The starting design is a 68-residue minibinder with three helices, set against a largely helical site on a DUF3990 domain-containing protein from Eubacteriales. All structures and outcomes here are computed predictions, and none is a laboratory measurement.

Target sequence, possibly one domain of the protein: MKNLYHGTIYLFDEINVSEGRGYKDFGKGFYATAIPAHAERIAIRNKHIAERKREHMIKTQHIKLNPIIAYRYNLIFNEQIDGLSVKVFDKADSEWLRFIVSNRKVKTSAHEFDIVIGPTADAETTAIINDYYDELEAQNYSEEICQKVISELKPENLPKQYFFRTEKAIKTLSFDTIKRQVIG

Starting binder: MARKFNLDDFGDDAQEIEDFASDVADEALDKDPRDYYLYLYELLDGDQDKASAAYQLFRVFKDLLRRQ

Computed backbone of the complex, before any changes:
Amino acid sequence: MKNLYHGTIYLFDEINVSEGRGYKDFGKGFYATAIPAHAERIAIRNKHIAERKREHMIKTQHIKLNPIIAYRYNLIFNEQIDGLSVKVFDKADSEWLRFIVSNRKVKTSAHEFDIVIGPTADAETTAIINDYYDELEAQNYSEEICQKVISELKPENLPKQYFFRTEKAIKTLSFDTIKRQVIG
Amino acid sequence: MARKFNLDDFGDDAQEIEDFASDVADEALDKDPRDYYLYLYELLDGDQDKASAAYQLFRVFKDLLRRQ
Repeated sequence: MKNLYHGTIYLFDEINVSEGRGYKDFGKGFYATAIPAHAERIAIRNKHIAERKREHMIKTQHIKLNPIIAYRYNLIFNEQIDGLSVKVFDKADSEWLRFIVSNRKVKTSAHEFDIVIGPTADAETTAIINDYYDELEAQNYSEEICQKVISELKPENLPKQYFFRTEKAIKTLSFDTIKRQVIG
Repeated sequence: MARKFNLDDFGDDAQEIEDFASDVADEALDKDPRDYYLYLYELLDGDQDKASAAYQLFRVFKDLLRRQ
């Protein structure tokens, strides 16, 4: 059993993979982290994003909006994952880079794993990958260009996430005694 | 190397891209612009072309504001 955390602005009583947004490192699904502060930072960032979208809507429309609240959900992960397909990236290498870029291109997922565990790109890493995107495409993600991109990253500092794609995968998660906490 | 874009190619979304880039540039005046690419990416719903355009405008607006 392992404690995991999920940061969000949404209130829910059931964990769900179908409500996740695609165009993310590991695809469309449910993301969690073993680091509470990491989940809290994600929740706060998502709150700020939603507030900015709201401010834009207010400038162009006359609407009344409810407060946006950031939550950290507290989870228990059952590590008995027999019968599930699991991909683990020990580090941010060329295989990892190709994997996250392919998933960021699609609304769903560019793989069939039930669970993916590994580093996710932070803000700086994502910006660097964007700067190299045309070159990566032009060279068809050759090992040479991937290694060049990786050499500019700080891969040892990237936060690790646990990604759950399928309903079968979600069954390994349950809520902790205190299901969620208001962060801001 | 920055990706090339023409804001007119985004049609009605061009104003949204420009507005978000401008608002974020004001917030990020003294901060590393690379810290904001992922924020802009998520703000534009994971649309990589819009995010790249917003990011380039954000950097331009940030530089202009710093010269004041």

The binder's helix 2 supplies most of the interface, running from R34, beside the target's E124, to L43, against the target's I49, R52 and K53. Helix 1 lies along the target's R52, K53 and H56, while the binder's R3 and Q48 reach the target's Y133. Each candidate carries mutations in the binder and is compared with the incumbent, the best design so far.

## R34K

Does R34K favour or disfavour binding to the target?

It is predicted to do neither, so the starting design remains the incumbent. In helix 2, R34 rests against the target's E124 and A127 and forms a salt bridge with E124. Lysine loses the bridge but keeps the packing and also reaches the target's I128. A new salt bridge between the binder's R59 and the target's D131 may help offset the loss.

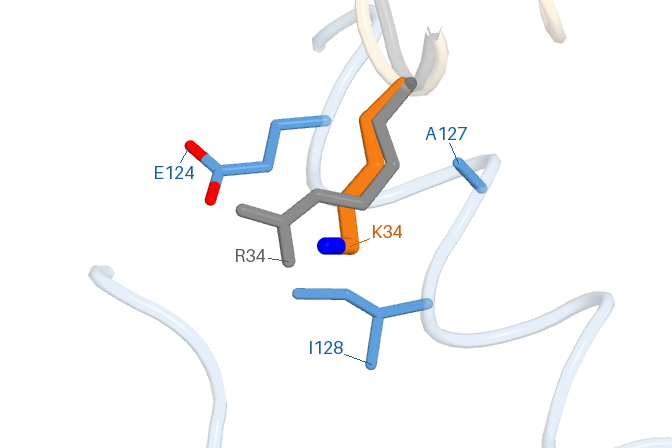
R34K is shown with the old side chain in gray, the new one in orange, and the target's E124, A127 and I128 in blue. Only one of the repeated predictions is pictured each time, with dashes for its possible hydrogen bonds; a bond that most other predictions lack is treated as absent in the text.

## M1V and L38E

After M1V and L38E, does the binder hold the target more or less avidly?

More avidly, the prediction suggests, and this candidate becomes the incumbent. Glutamate at 38, in helix 2, preserves leucine's packing against the target's A123 and T126 and adds a salt bridge to its R104. Elsewhere, the binder's Y41 stops packing against the target's Y23. Binder residue 1 only grazes the target's D131 in either form, so the new charge pair is the likelier cause, though neither mutation is tested alone.

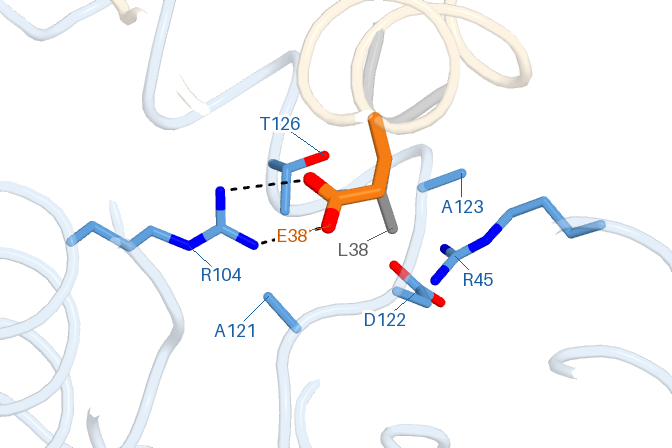
L38E is shown among the target's R45, R104, A123 and T126.

## D35L

Consider the D35L candidate: does binding drop?

Yes, predicted binding drops sharply, and the incumbent stays. D35, in helix 2, only brushes the target's A123, yet with leucine there the binder cannot be placed reliably. So faint a contact does not explain so large a loss.

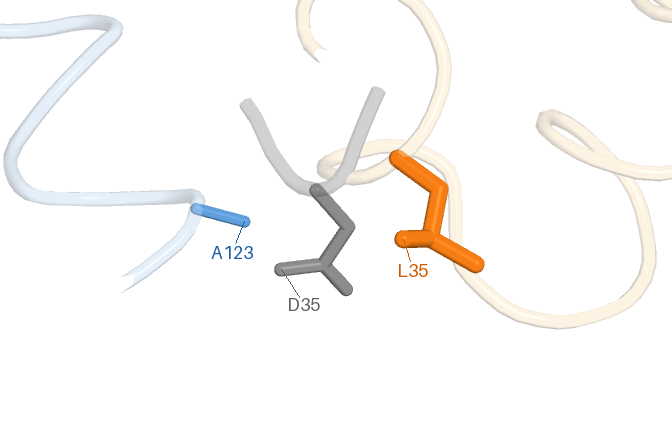
D35L is laid onto the earlier design's pose beside the target's A123.

## S52T

Is S52T favourable or unfavourable for binding?

Neither, as modelled, and the mutation is not kept. At this helix 3 position, serine and threonine both hydrogen-bond to the target's N130. The hydroxyl survives, and the added methyl group seems to make little difference.

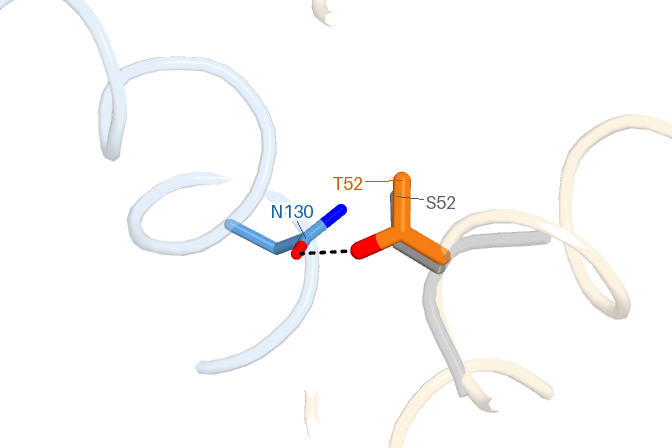
S52T is shown next to the target's N130.

## V24N, R34M, Y39F and Y41R

With V24N, R34M, Y39F and Y41R together, is binding more or less avid?

Far less avid, by prediction, and the candidate is set aside. In the incumbent, V24 rests on the target's R52, and R34 now pairs with the target's E124 and D131. The binder's Y39 hydrogen-bonds to the target's R52 and H48 backbone, and its Y41 to the backbone of the target's Y23 and R104. The mutations remove a nonpolar side chain, the charge at 34 and both tyrosine hydroxyls. No dependable complex emerges, and the blame cannot be divided.

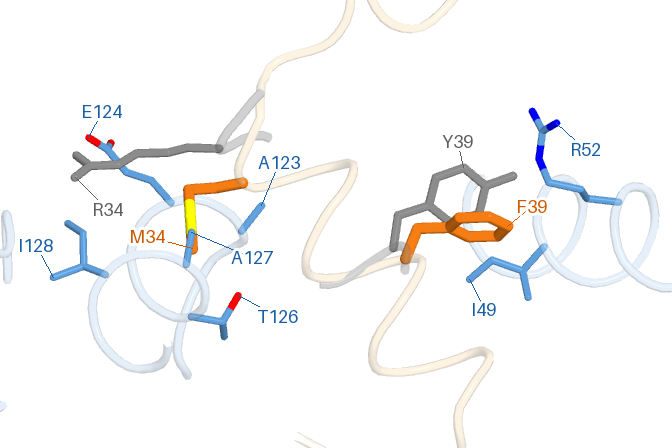
R34M and Y39F are laid onto the earlier design's pose near the target's I49, R52, E124 and A127.

## E38Y

Judge the E38Y candidate: does binding fall?

Yes, computed binding falls steeply, so E38 stays. Tyrosine cannot make glutamate's salt bridge with the target's R104, and the binder's placement becomes uncertain. Leucine also lacks that bridge and is tolerated, so the likelier problem is a ring too bulky for the space beside the target's A123 and T126.

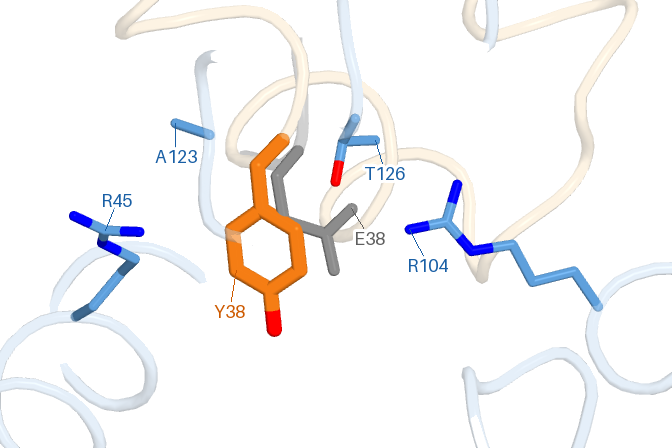
E38Y is shown with the target's R45, R104, A123 and T126.

## R3Y, E16A, E27K and L43F

Do R3Y, E16A, E27K and L43F favour or disfavour binding?

They strongly disfavour predicted binding, and none is kept. In the incumbent, R3 and E27 form salt bridges with the target's D134 and R52, respectively. Its L43 nestles against the target's I49, R52 and K53, while its E16 hardly meets the target's H56. The candidate has no convincing bound arrangement. Lost charge pairs, a lysine facing an arginine and crowding at 43 are all plausible contributors.

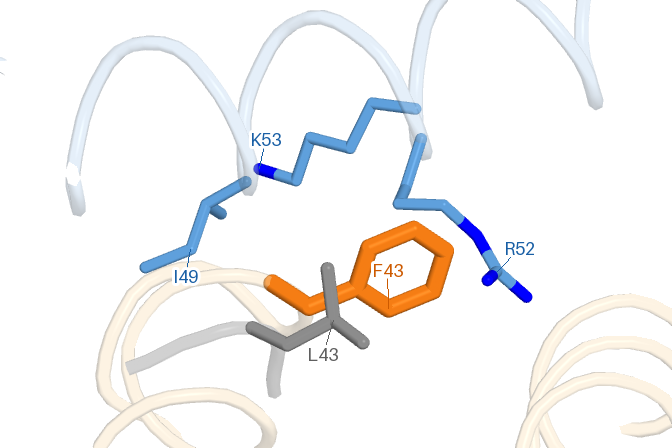
L43F is shown with the target's I49, R52 and K53.

## R34W and L43M

After R34W and L43M, does the binder engage the target more or less avidly?

Much less avidly, it is predicted, and the incumbent stands. Tryptophan cannot reproduce R34's salt bridges to the target's E124 and D131, and methionine replaces a branched side chain lying against the target's I49, R52 and K53. The resulting complex is too uncertain to read. Since lysine at 34 gives up a bridge harmlessly, bulk or lost positive charge may matter more, but L43M could also be responsible.

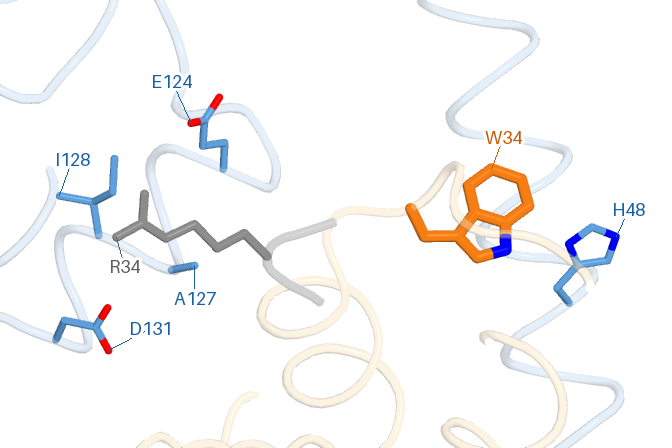
R34W is laid onto the earlier design's pose with the target's H48, E124, A127, I128 and D131.

## Y41F and Y55Q

Take the candidate with Y41F and Y55Q: does binding drop?

Yes, modelled binding drops a long way, leaving no trustworthy placement, and both mutations are discarded. Phenylalanine keeps the ring of Y41 but lacks the hydroxyl that can bond to the backbone of the target's Y23 and R104. The binder's Y55, in helix 3, only skims the target's A127, N130 and D131. That makes the hydroxyl at 41 the main suspect, although an effect of Y55Q is not excluded.

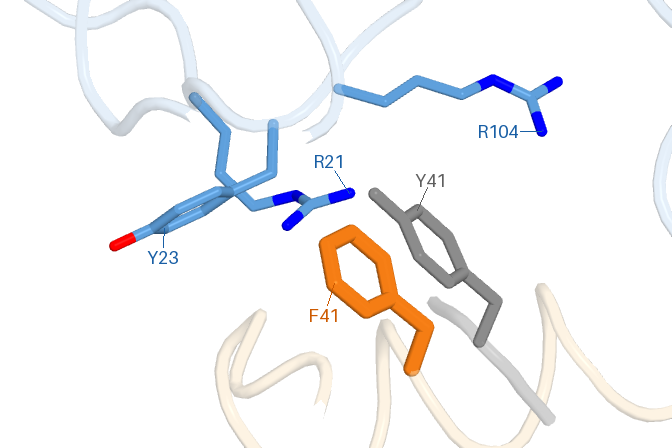
Y41F is shown with the target's R21, Y23 and R104.

## D35L, Y39E, Q56E and R59K

Does the combination of D35L, Y39E, Q56E and R59K favour or disfavour binding?

It favours binding in the prediction, and all four mutations pass into the new incumbent. Glutamate at 39 still contacts the target's H48 and I49, and replaces tyrosine's hydrogen bond to the target's R52 with a salt bridge. An acid plausibly suits this basic patch, where the binder's E27 also gains a hydrogen bond to the target's H48. Still, no candidate isolates Y39E.

The other changes look less helpful. The binder's E56 and D32 now sit near like charges, the target's D131 and E124, and its R34 loses the bridge to D131. The binder's L35 and K59 merely graze the target's A123 and D131, respectively. The contacts do not explain why D35L, so damaging alone, is tolerated here.

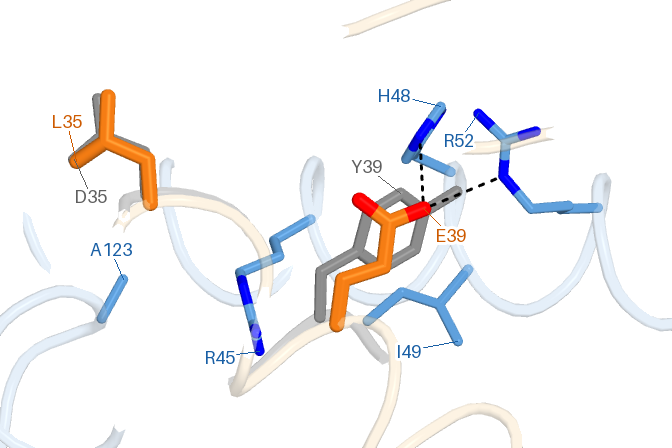
Y39E and D35L are shown with the target's R45, H48, I49, R52 and A123.

## F20M and E38L

Following F20M and E38L, is the target bound more or less avidly?

Apparently neither: predicted binding looks unchanged, and the incumbent stays. Methionine at 20, in helix 1, keeps contact with the target's H56 but loses its R52. Leucine at 38 retains only the target's A123, giving up R104 and T126. The binder's Y41 also stops packing against the target's R104. In possible compensation, the binder's R3 gains packing against the target's D134, and its Y37 a hydrogen bond to the target's N130. The salt bridge from 38 therefore seems dispensable in this setting.

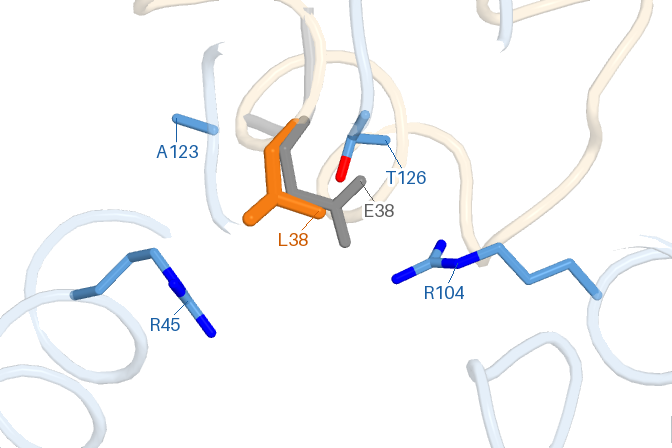
E38L is shown beside the target's R45, R104, A123 and T126.

## Y37F and E39Y

Assess the candidate with Y37F and E39Y: does binding decline?

Yes, it is expected to decline greatly, and neither mutation is retained. The binder's Y37 lies against the target's T126, A127 and N130, and phenylalanine removes its hydroxyl. Tyrosine at 39 gives up the salt bridge to the target's R52. No reliable complex is found. Earlier incumbents tolerate Y39, so the cause may be Y37F or the return of tyrosine alongside newer residues such as the binder's L35.

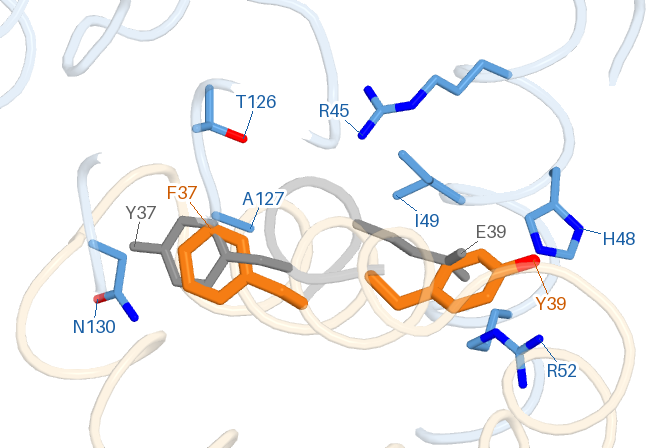
E39Y and Y37F are laid onto the earlier design's pose near the target's H48, R52, T126 and N130.

## Y37L, Y41D, L43Y and Q48I

Are Y37L, Y41D, L43Y and Q48I favourable or unfavourable for binding?

They are computed to be highly unfavourable, and the incumbent remains. The binder loses the ring at 37, which covers the target's T126, A127 and N130, and the tyrosine at 41, which reaches the target's Y23 and R104. It also adds bulk against the target's I49 and R52 and replaces the glutamine beside the target's Y133. Its position becomes uncertain, and any of these changes could contribute.

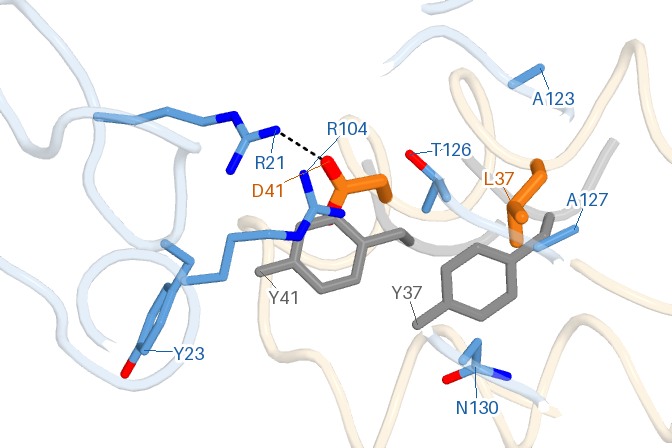
Y37L and Y41D are shown with the target's Y23, R104, T126, A127 and N130.

## E18L

After E18L, does the binder bind more or less avidly?

More avidly, according to the prediction, and this candidate becomes the incumbent. Neither glutamate nor leucine at this helix 1 position makes lasting contact with the target, so the contacts do not explain the gain. Leucine might stabilise the binder's own fold, but that is conjecture.

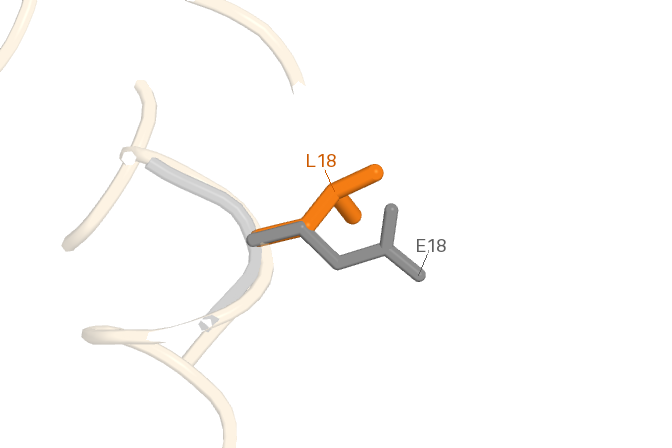
E18L is shown with no target residue close enough to be drawn.

## L44F

Judge the L44F candidate: does binding drop?

No, predicted binding holds steady, and the mutation is not adopted. Position 44, in helix 2, has no consistent target contact with either side chain. The binder's E39 and L43 gain packing against the target's I49 and K53, respectively, without evident benefit.

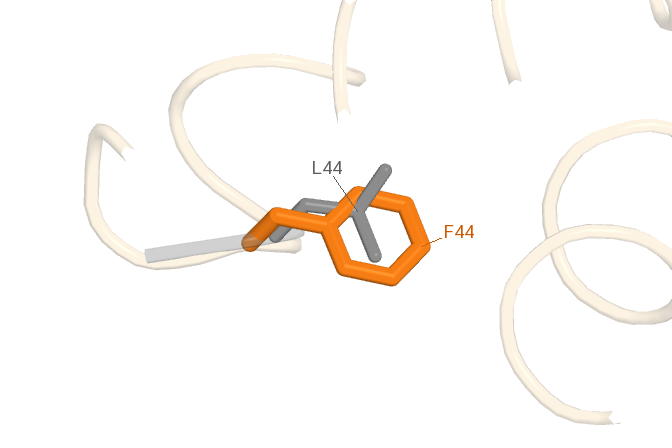
L44F is shown with no target residue near enough to appear.

## The best design and what the target favours

The best design overall is the E18L candidate, which also carries M1V, D35L, L38E, Y39E, Q56E and R59K. It is predicted to bind far better than the starting design, with a confidently modelled interface.

Its sequence: VARKFNLDDFGDDAQEILDFASDVADEALDKDPRLYYEELYELLDGDQDKASAAYELFKVFKDLLRRQ

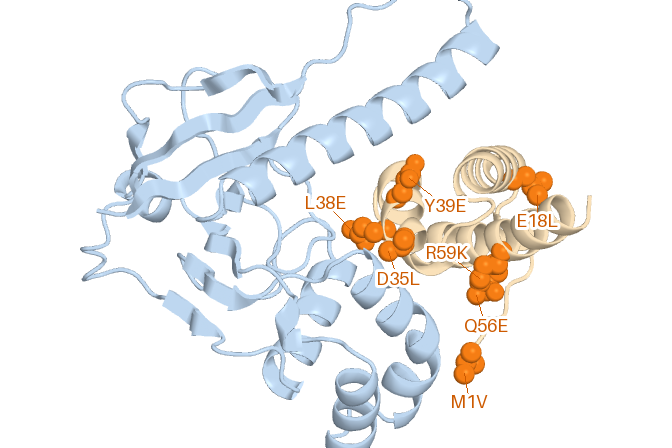
The final complex shows the target in pale blue and the binder in pale orange, with side chains that differ from the start as orange spheres.

The predictions favour acidic binder side chains facing the target's basic ones: E27 and E39 at the target's R52, E38 at its R104, E42 at its R21 and D45 at its K53. Conversely, the binder's R3 and R34 meet the target's acidic D134 and E124. Lysine also serves at 34, and leucine at 38.

Around these charges, the favoured binder has tyrosine at 37 for packing and at 41 for hydrogen bonds to the target's backbone. Its nonpolar F20, V24 and L43 cover the target helix from I49 to H56.

The predictions argue against tyrosine at 38 and against D35L alone. They also discourage replacing the binder's Y37, Y41 or L43, or removing the positive charge at 34, though that evidence comes only from combined mutations.